Swapping residues in a nanobody against a phage head-tail joining protein

The target was the head-tail joining protein of Gorganvirus, possibly one domain of it; in tailed phages, proteins of this kind help connect the head to the tail.
Target sequence: MSRKLSVLNGVTKAIAKTGELLTITRTTTVSDPDKPTLPGQTVVKSFDAMGYIYPKTFWDAGNSQVVSITMVIIDSTQCEFVTQPGDVITDGRGQSFKLLEAQHPRLEGDDMVYIHQVASV

The binder was a nanobody of 113 residues.
Starting design: DVQLQASGGGSVQAGGSLRLSCVASQNLSSKYLLGWYRQVPGSQRERVALIYGSPTRYAGSVEGRFTISRDNAKNSIYLQMNNLKPEDSAVYYCRAFYGKSYWGQGTQVTVSS

Structure prediction before any mutation:
Amino acid sequence: MSRKLSVLNGVTKAIAKTGELLTITRTTTVSDPDKPTLPGQTVVKSFDAMGYIYPKTFWDAGNSQVVSITMVIIDSTQCEFVTQPGDVITDGRGQSFKLLEAQHPRLEGDDMVYIHQVASV
Amino acid sequence: DVQLQASGGGSVQAGGSLRLSCVASQNLSSKYLLGWYRQVPGSQRERVALIYGSPTRYAGSVEGRFTISRDNAKNSIYLQMNNLKPEDSAVYYCRAFYGKSYWGQGTQVTVSS
Repeated sequence: MSRKLSVLNGVTKAIAKTGELLTITRTTTVSDPDKPTLPGQTVVKSFDAMGYIYPKTFWDAGNSQVVSITMVIIDSTQCEFVTQPGDVITDGRGQSFKLLEAQHPRLEGDDMVYIHQVASV
Repeated sequence: DVQLQASGGGSVQAGGSLRLSCVASQNLSSKYLLGWYRQVPGSQRERVALIYGSPTRYAGSVEGRFTISRDNAKNSIYLQMNNLKPEDSAVYYCRAFYGKSYWGQGTQVTVSS
């Protein structure tokens, strides 16, 4: 087993051990192109997947300061679609977070996890 | 490919109990997100209960009354349904998900008032 695969397997096992079941929801508006003046129809898709919400700090050299942001890491094998900015995750307590900037590390051509910065809704 | 066989449905009076079983054709490893869903004719299939390793999640309408569990040695998942209500009448389907969904054929639950 390569070192990259071993590390990513470790991350997935950590999500299984320390994470929680999250509900991921995507809301889209679908319009009839032949009737552009009518209001669009709302479509909601959702699924559940294991994930882990955590803080991340980094040095922002442009502003000479430490920045703290909230991140989520999600087990991609449990996702019915690839997560994207604008999707909403809801934890078991009912707290919601909007997915922001995505970082999907690939290993041998496959996404093992989906990683996003998040903002409280 | 995983094949799932659901069983244990039947007719009961309100307040009764049933236990659903779902047997997989192969070992259900810890990687599968497992669950029970239900559907009445003309409606979308709705999520009832999920299990992934130890964590579980339930629909609000069944929380406290239904319990999902798994037995890895028997390649099985279960749904214990207590204090059944007429609103619980539906076809119940088991599901295993890992990159792809695998569904059981369903088992009918009918709760009479």

Nothing was tested at the bench: the structures were modelled, and every effect on binding is a model's prediction. Both chains are numbered sequentially as shown, not by an antibody scheme.

In the starting model, the second and third binding loops (CDR2 and CDR3) did most of the work. From CDR2, Leu50 packed on target Asp48, Pro55 on Met50, and Tyr52 on Ala16, Met50 and Gln78, with a hydrogen bond to Gln78. Arg57 packed on Leu21, paired with Asp48, and hydrogen-bonded to Thr23 and to the target backbone at Leu21 and Asp91. The framework residue Arg47 also formed a salt bridge with Asp48. From CDR3, Arg95 paired with Glu80, Phe97 lay on Gln78, Cys79 and Glu80, Tyr98 packed on Thr77, and Gly99 shared a backbone-to-backbone hydrogen bond with Thr77. Each candidate below was compared with the incumbent, the best design so far.

1. The first candidate carried Tyr98→Arg in CDR3. In this variant, predicted recognition of the target was intact, and the incumbent stayed. Tyr98 had packed on target Thr77, and Arg98 did the same. Elsewhere, binder Lys31 gained a hydrogen bond to Asn9, while Arg57 lost the one to the backbone of Asp91. Arginine's long side chain probably replaced enough of tyrosine's surface.

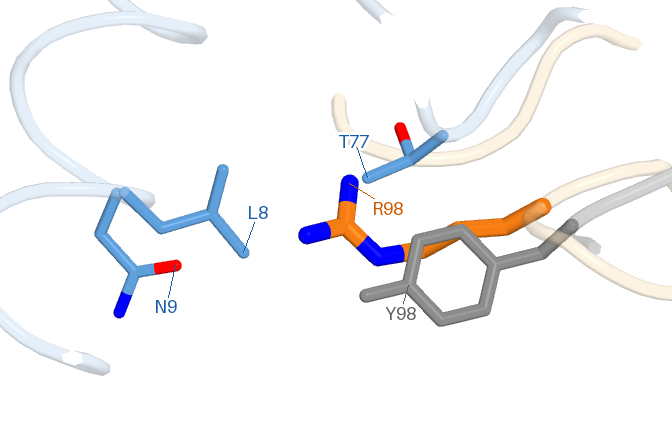
Close-up of Tyr98→Arg near target residues Leu8, Asn9 and Thr77, with the old side chain gray, the new one orange and the target's residues blue. Only one of the repeated predictions is pictured each time, with dashes for its possible hydrogen bonds; the text counts only contacts that most of the models share.

2. Next came Leu33→Glu in CDR1. When it came to this swap, binding was predicted to get worse, and the incumbent stayed. Leu33 had made only light contact with Leu21 and Asp48, and the model did not settle on a reliable placement for the variant, so its new contacts cannot be read. A likely reason is charge: glutamate brings a second negative group close to Asp48.

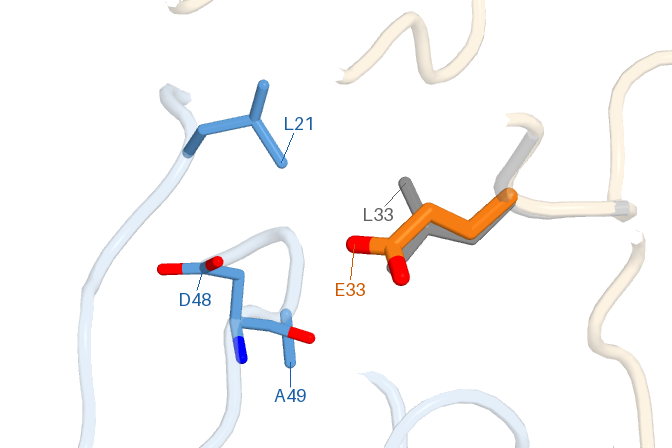
Close-up of Leu33→Glu, laid onto the earlier design's pose, near target residues Leu21, Asp48 and Ala49.

3. This candidate tested Phe97→Asn in CDR3. With it adopted, the target was expected to be held equally tightly, and the incumbent stayed. Phe97 had covered Gln78, Cys79 and Glu80; Asn97 instead hydrogen-bonded to the backbone of Gln78. Pro55 lost its packing on Met50, and Arg57 its hydrogen bond to the backbone of Asp91. The new polar contact may have made up for the lost aromatic surface.

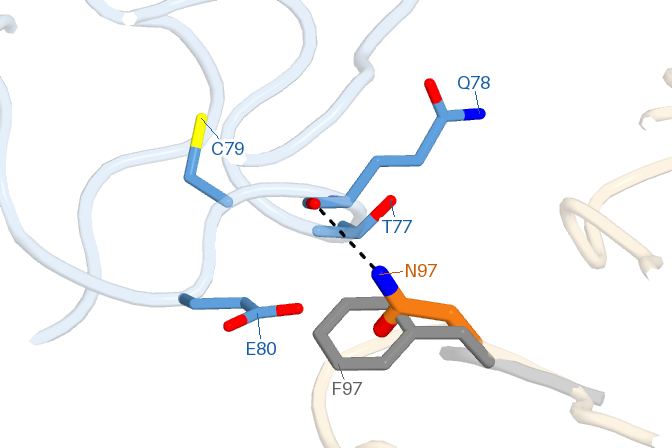
Close-up of Phe97→Asn near target residues Thr77, Gln78, Cys79 and Glu80.

4. The swap here was Leu50→Glu in CDR2. Applied to the incumbent, it was predicted to disfavor binding, and it was not kept. Leu50 had packed on Asp48. No dependable complex was modelled for Glu50, but two negative side chains facing each other would be expected to repel.

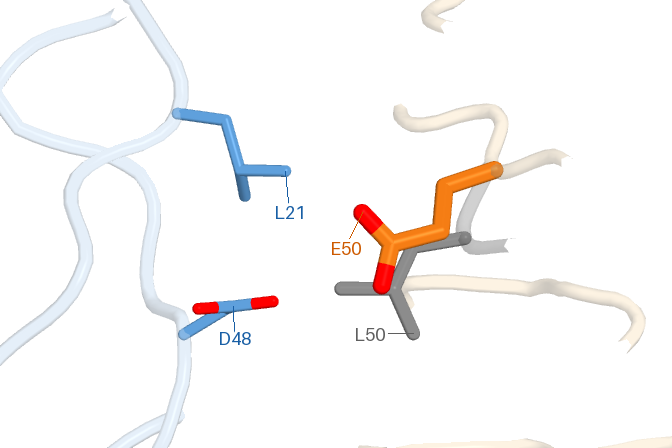
Close-up of Leu50→Glu near target residues Leu21 and Asp48.

5. Position 97 came up again, now as Phe97→Asp. In this variant, predicted recognition of the target was poorer, and the incumbent stayed. The model gave no trustworthy contacts for Asp97. Asparagine, nearly the same size but neutral, had held level here, so the negative charge, close to Glu80, is the likely problem.

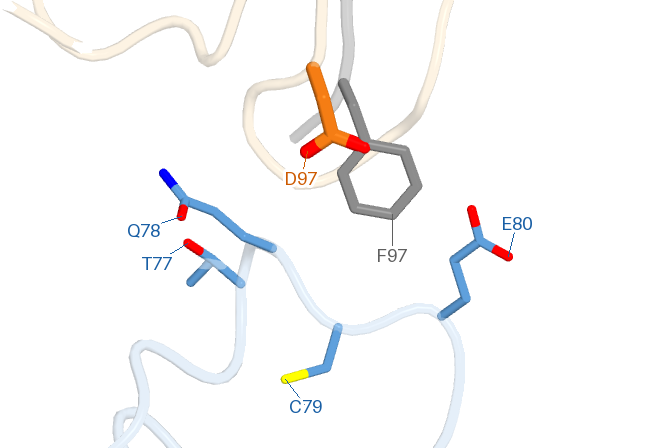
Close-up of Phe97→Asp near target residues Thr77, Gln78, Cys79 and Glu80.

6. Tyr98→Gln followed in CDR3. When it came to this swap, predicted binding stayed where it was, and so did the incumbent. Gln98 only grazed Thr77, where Tyr98 had packed against it, while Leu33 gained packing on Asp48. That gain may have offset the loss.

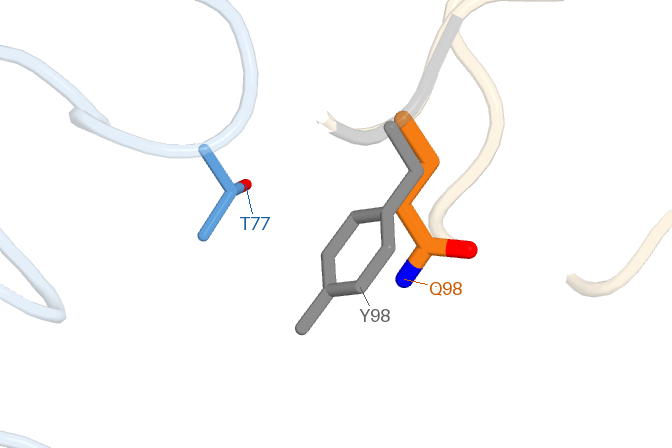
Close-up of Tyr98→Gln near target residue Thr77.

7. In CDR1, the candidate carried Leu33→Ala. With it adopted, the target was expected to be held more weakly, and the incumbent stayed. Again the modelled placement was too uncertain to show what replaced leucine's light contacts with Leu21 and Asp48. Alanine adds no charge, so the probable cost was lost nonpolar bulk.

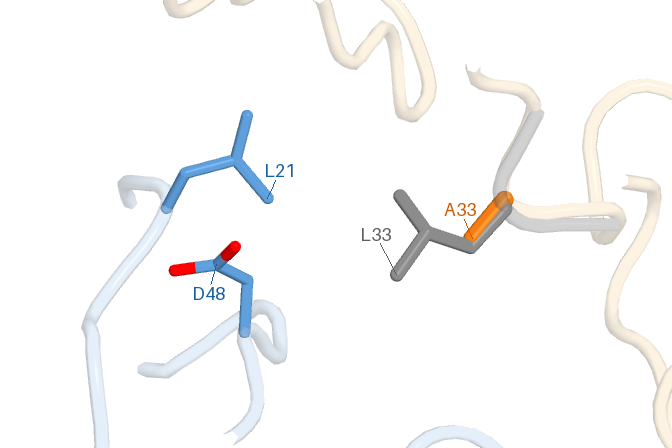
Close-up of Leu33→Ala, laid onto the earlier design's pose, near target residues Leu21 and Asp48.

8. Two swaps came together: Gly53→Asn in CDR2 and Gly99→Tyr in CDR3. Applied to the incumbent, the pair was predicted to favor binding strongly, and it became the new incumbent. Tyr99 kept the backbone-to-backbone hydrogen bond with Thr77 and added side-chain packing on the same residue. Position 53 had no steady target contact before or after, and Tyr52 lost its hydrogen bond to Gln78. The new aromatic surface is a plausible source of the gain, but the two swaps were never tested apart.

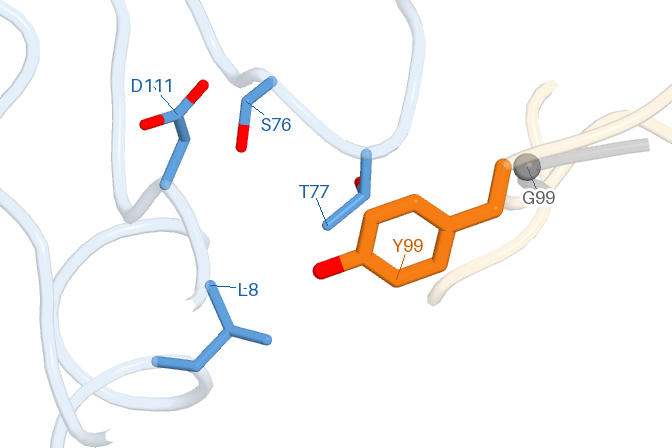
Close-up of Gly99→Tyr near target residues Leu8, Ser76, Thr77 and Asp111.

9. Pro55→Lys in CDR2 was tried on that design. In this variant, predicted recognition of the target was better, and the lysine was carried forward. Pro55 had packed on Met50. Lys55 kept that contact, and its side chain also hydrogen-bonded to the target backbone at Ala16 and Gly19. A long, polar-tipped side chain can do both jobs, which probably explains the gain.

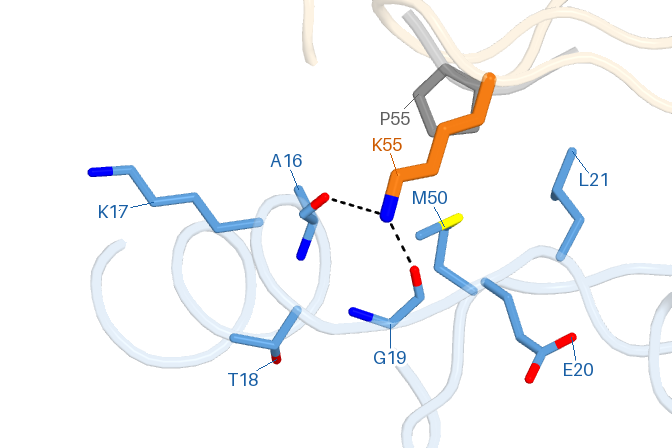
Close-up of Pro55→Lys near target residues Ala16, Lys17, Thr18, Gly19, Glu20, Leu21 and Met50.

10. Attention returned to CDR3 with Tyr98→Val. When it came to this swap, binding was predicted to get worse, and the incumbent stayed. Val98 only brushed Thr77, and neighboring Phe97 lost its packing on that residue. Glutamine had also touched Thr77 lightly without a penalty, so that contact alone does not explain the result; valine's shorter, wholly nonpolar side chain may matter.

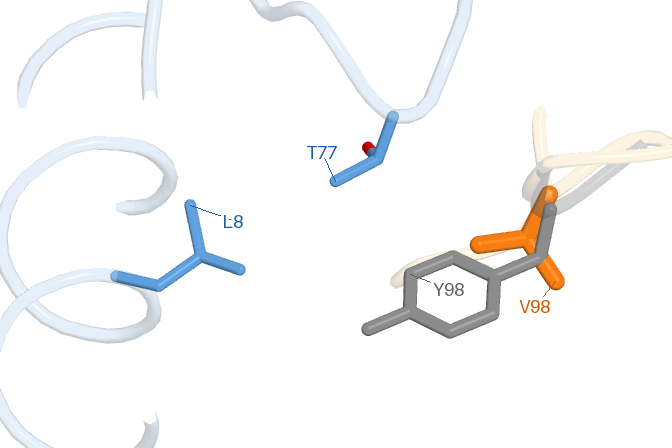
Close-up of Tyr98→Val near target residues Leu8 and Thr77.

11. This candidate paired Leu50→Phe in CDR2 with Phe97→Val in CDR3. With both adopted, the target was expected to be held far more weakly, and the incumbent stayed. Phe50 packed on Leu21 rather than Asp48. Val97 kept only Gln78 of the four residues Phe97 had covered, Thr77 through Glu80, and Arg57 lost its hydrogen bond to Thr23. The shrunken surface at 97 probably contributed, but the two swaps cannot be separated.

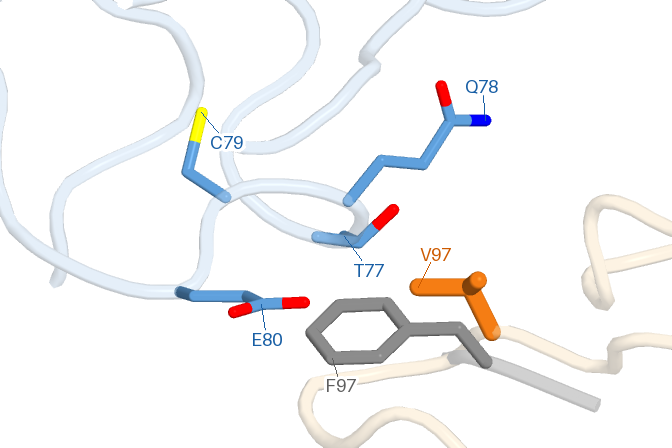
Close-up of Phe97→Val near target residues Thr77, Gln78, Cys79 and Glu80.

12. Leu33→Phe enlarged the CDR1 side chain. Applied to the incumbent, it was predicted to disfavor binding strongly, and it was dropped. Yet Phe33 made more contacts, not fewer: Leu33 had packed on Gln78, and Phe33 added Leu21, Asp48, Ala49 and Met50. Meanwhile, Arg47 lost its packing on Asp48. Phenylalanine may simply be too large here, at a cost the contact list does not show.

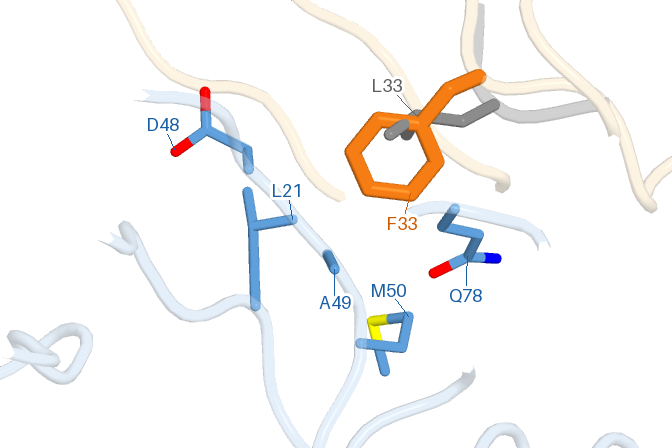
Close-up of Leu33→Phe near target residues Leu21, Asp48, Ala49, Met50 and Gln78.

13. Two CDR2 swaps were combined, Tyr52→Phe and Lys55→Arg. In this variant, predicted recognition of the target was intact, and the incumbent stayed. Phe52 still packed on Ala16 and Met50 but not on Gln78. Arg55 kept lysine's contacts and added a hydrogen bond to the backbone of Lys17. Both swaps preserved the general character of the side chain, which fits the level result, though it describes only the pair.

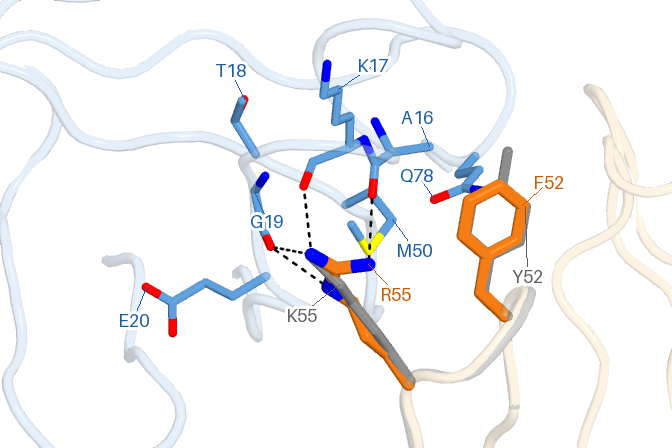
Close-up of Tyr52→Phe and Lys55→Arg near target residues Ala16, Lys17, Thr18, Gly19, Glu20, Met50 and Gln78.

14. Tyr52→Ser was a harsher cut at the same CDR2 position. When it came to this swap, predicted binding stayed where it was, and the incumbent was unchanged. Ser52 lost the packing on Ala16 and Gln78 but still touched Met50 and hydrogen-bonded to Gln78. That polar contact may have made up for the lost ring.

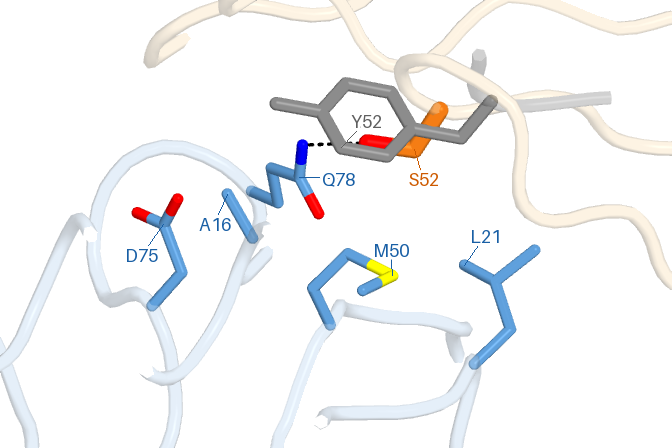
Close-up of Tyr52→Ser near target residues Ala16, Leu21, Met50, Asp75 and Gln78.

15. Position 50 in CDR2 was revisited with Leu50→Asn. With it adopted, the target was expected to be held more tightly, and the asparagine was carried forward. Leu50 had packed on Asp48; Asn50 hydrogen-bonded to it instead, while Arg47 lost its packing there. A neutral polar side chain probably suits an acidic neighbor better than a greasy one.

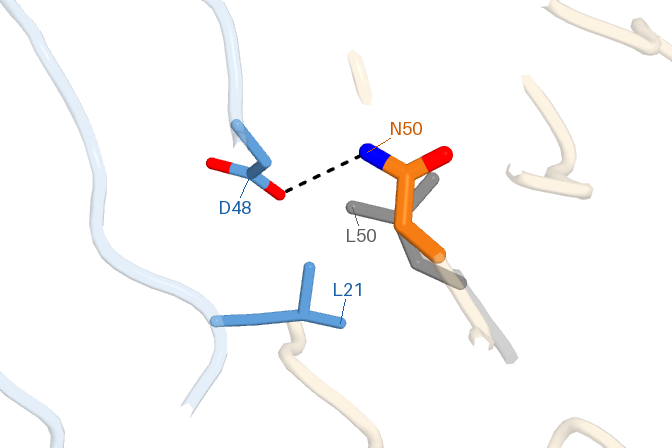
Close-up of Leu50→Asn near target residues Leu21 and Asp48.

16. The CDR3 swap Tyr99→Leu came next. Applied to the incumbent, it was predicted to be binding-neutral, and the incumbent stayed. Leu99 kept both the backbone-to-backbone hydrogen bond with Thr77 and the packing on it. Nonpolar bulk therefore seems to be enough here, without an aromatic ring.

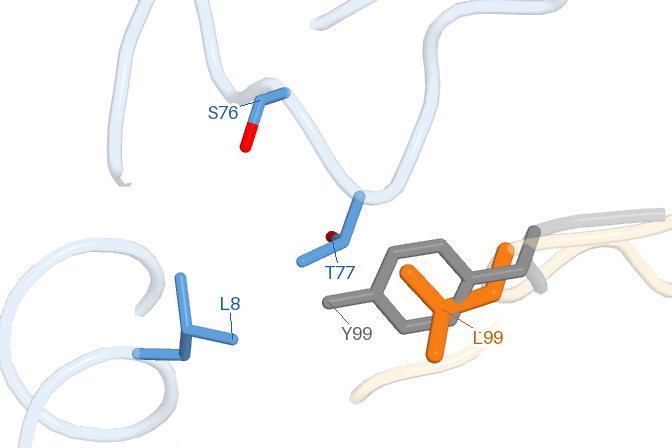
Close-up of Tyr99→Leu near target residues Leu8, Ser76 and Thr77.

17. Two neighboring CDR2 swaps were made together, Asn50→Arg and Ile51→Leu. In this variant, predicted recognition of the target was far poorer, and the incumbent stayed. Asn50 had hydrogen-bonded to Asp48, and Ile51 had only skimmed Leu21. No reliable complex was modelled, so the contacts do not explain the drop or show which swap caused it. Opposite charge near Asp48 was, at any rate, not enough to rescue the pair.

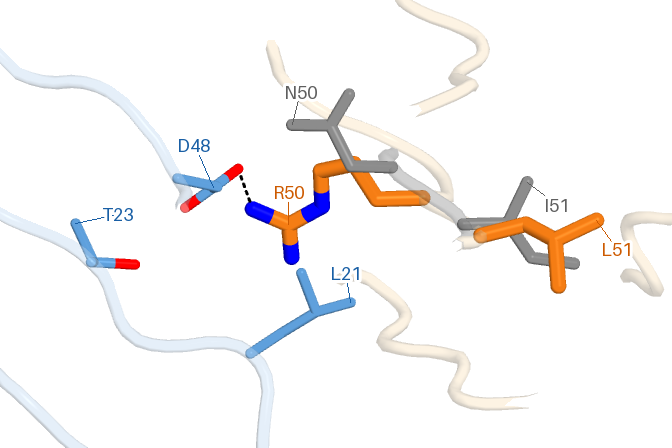
Close-up of Asn50→Arg and Ile51→Leu near target residues Leu21, Thr23 and Asp48.

18. Leu33→His was tried in CDR1. When it came to this swap, binding was predicted to get much worse, and the incumbent stayed. Leu33 had packed on Leu21 and Gln78; the model gave no dependable position for His33. Histidine is more polar than leucine, which probably suits this partly greasy spot poorly.

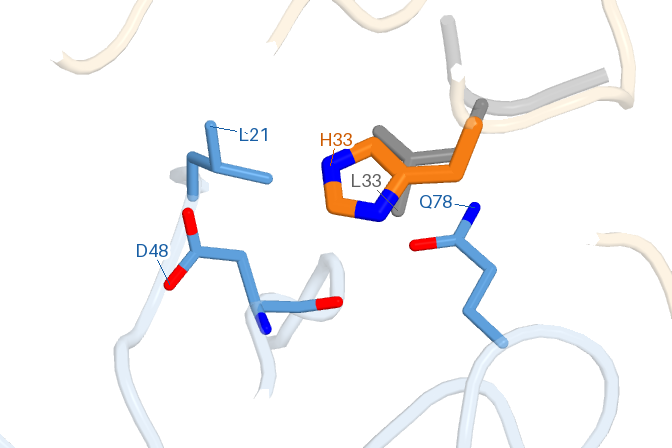
Close-up of Leu33→His near target residues Leu21, Asp48 and Gln78.

The best design overall was therefore the one carrying Gly53→Asn, Gly99→Tyr, Pro55→Lys and Leu50→Asn. It was predicted to bind far better than the starting design, and its interface was modelled with confidence.
Final design: DVQLQASGGGSVQAGGSLRLSCVASQNLSSKYLLGWYRQVPGSQRERVANIYNSKTRYAGSVEGRFTISRDNAKNSIYLQMNNLKPEDSAVYYCRAFYYKSYWGQGTQVTVSS

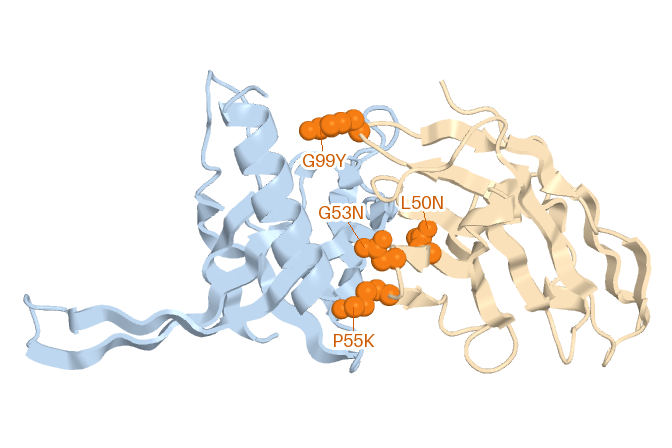
The whole final complex, with the target pale blue, the binder pale orange, and the side chains that differ from the start shown as orange spheres.

What this target wants from a binder, as far as the predictions go, is a mix of polar and nonpolar contacts. Around target Asp48, they favor a neutral, hydrogen-bonding asparagine at position 50, beside the salt bridge from Arg47. Glutamate was worse there; phenylalanine and arginine appeared only in losing pairs, so the case against them is weaker. At position 33 they favor leucine: smaller, larger, charged and polar replacements all lost.

At position 55, they favor a long, positively charged side chain that packs on Met50 and reaches the target backbone around Ala16 and Gly19. Lysine earned its place alone, while arginine held level alongside a second swap. Position 52 looks forgiving, since serine did as well as tyrosine.

Along Thr77 to Glu80, they favor nonpolar bulk at position 99, where tyrosine and leucine ranked alike, though tyrosine arrived together with Asn53, whose own effect remains unknown. Position 98 accepted tyrosine, arginine or glutamine, but not valine. At position 97, phenylalanine and asparagine were equivalent, aspartate was worse, and valine lost only as part of a pair. Arg57 and Arg95 were never varied, but their modelled polar contacts with the target are a reason to keep them.

The clearest things to avoid are negative charge facing Asp48 or Glu80, and any change of size or polarity at Leu33. Extra contacts are no guarantee either: Phe33 gained several and was still predicted to bind far worse.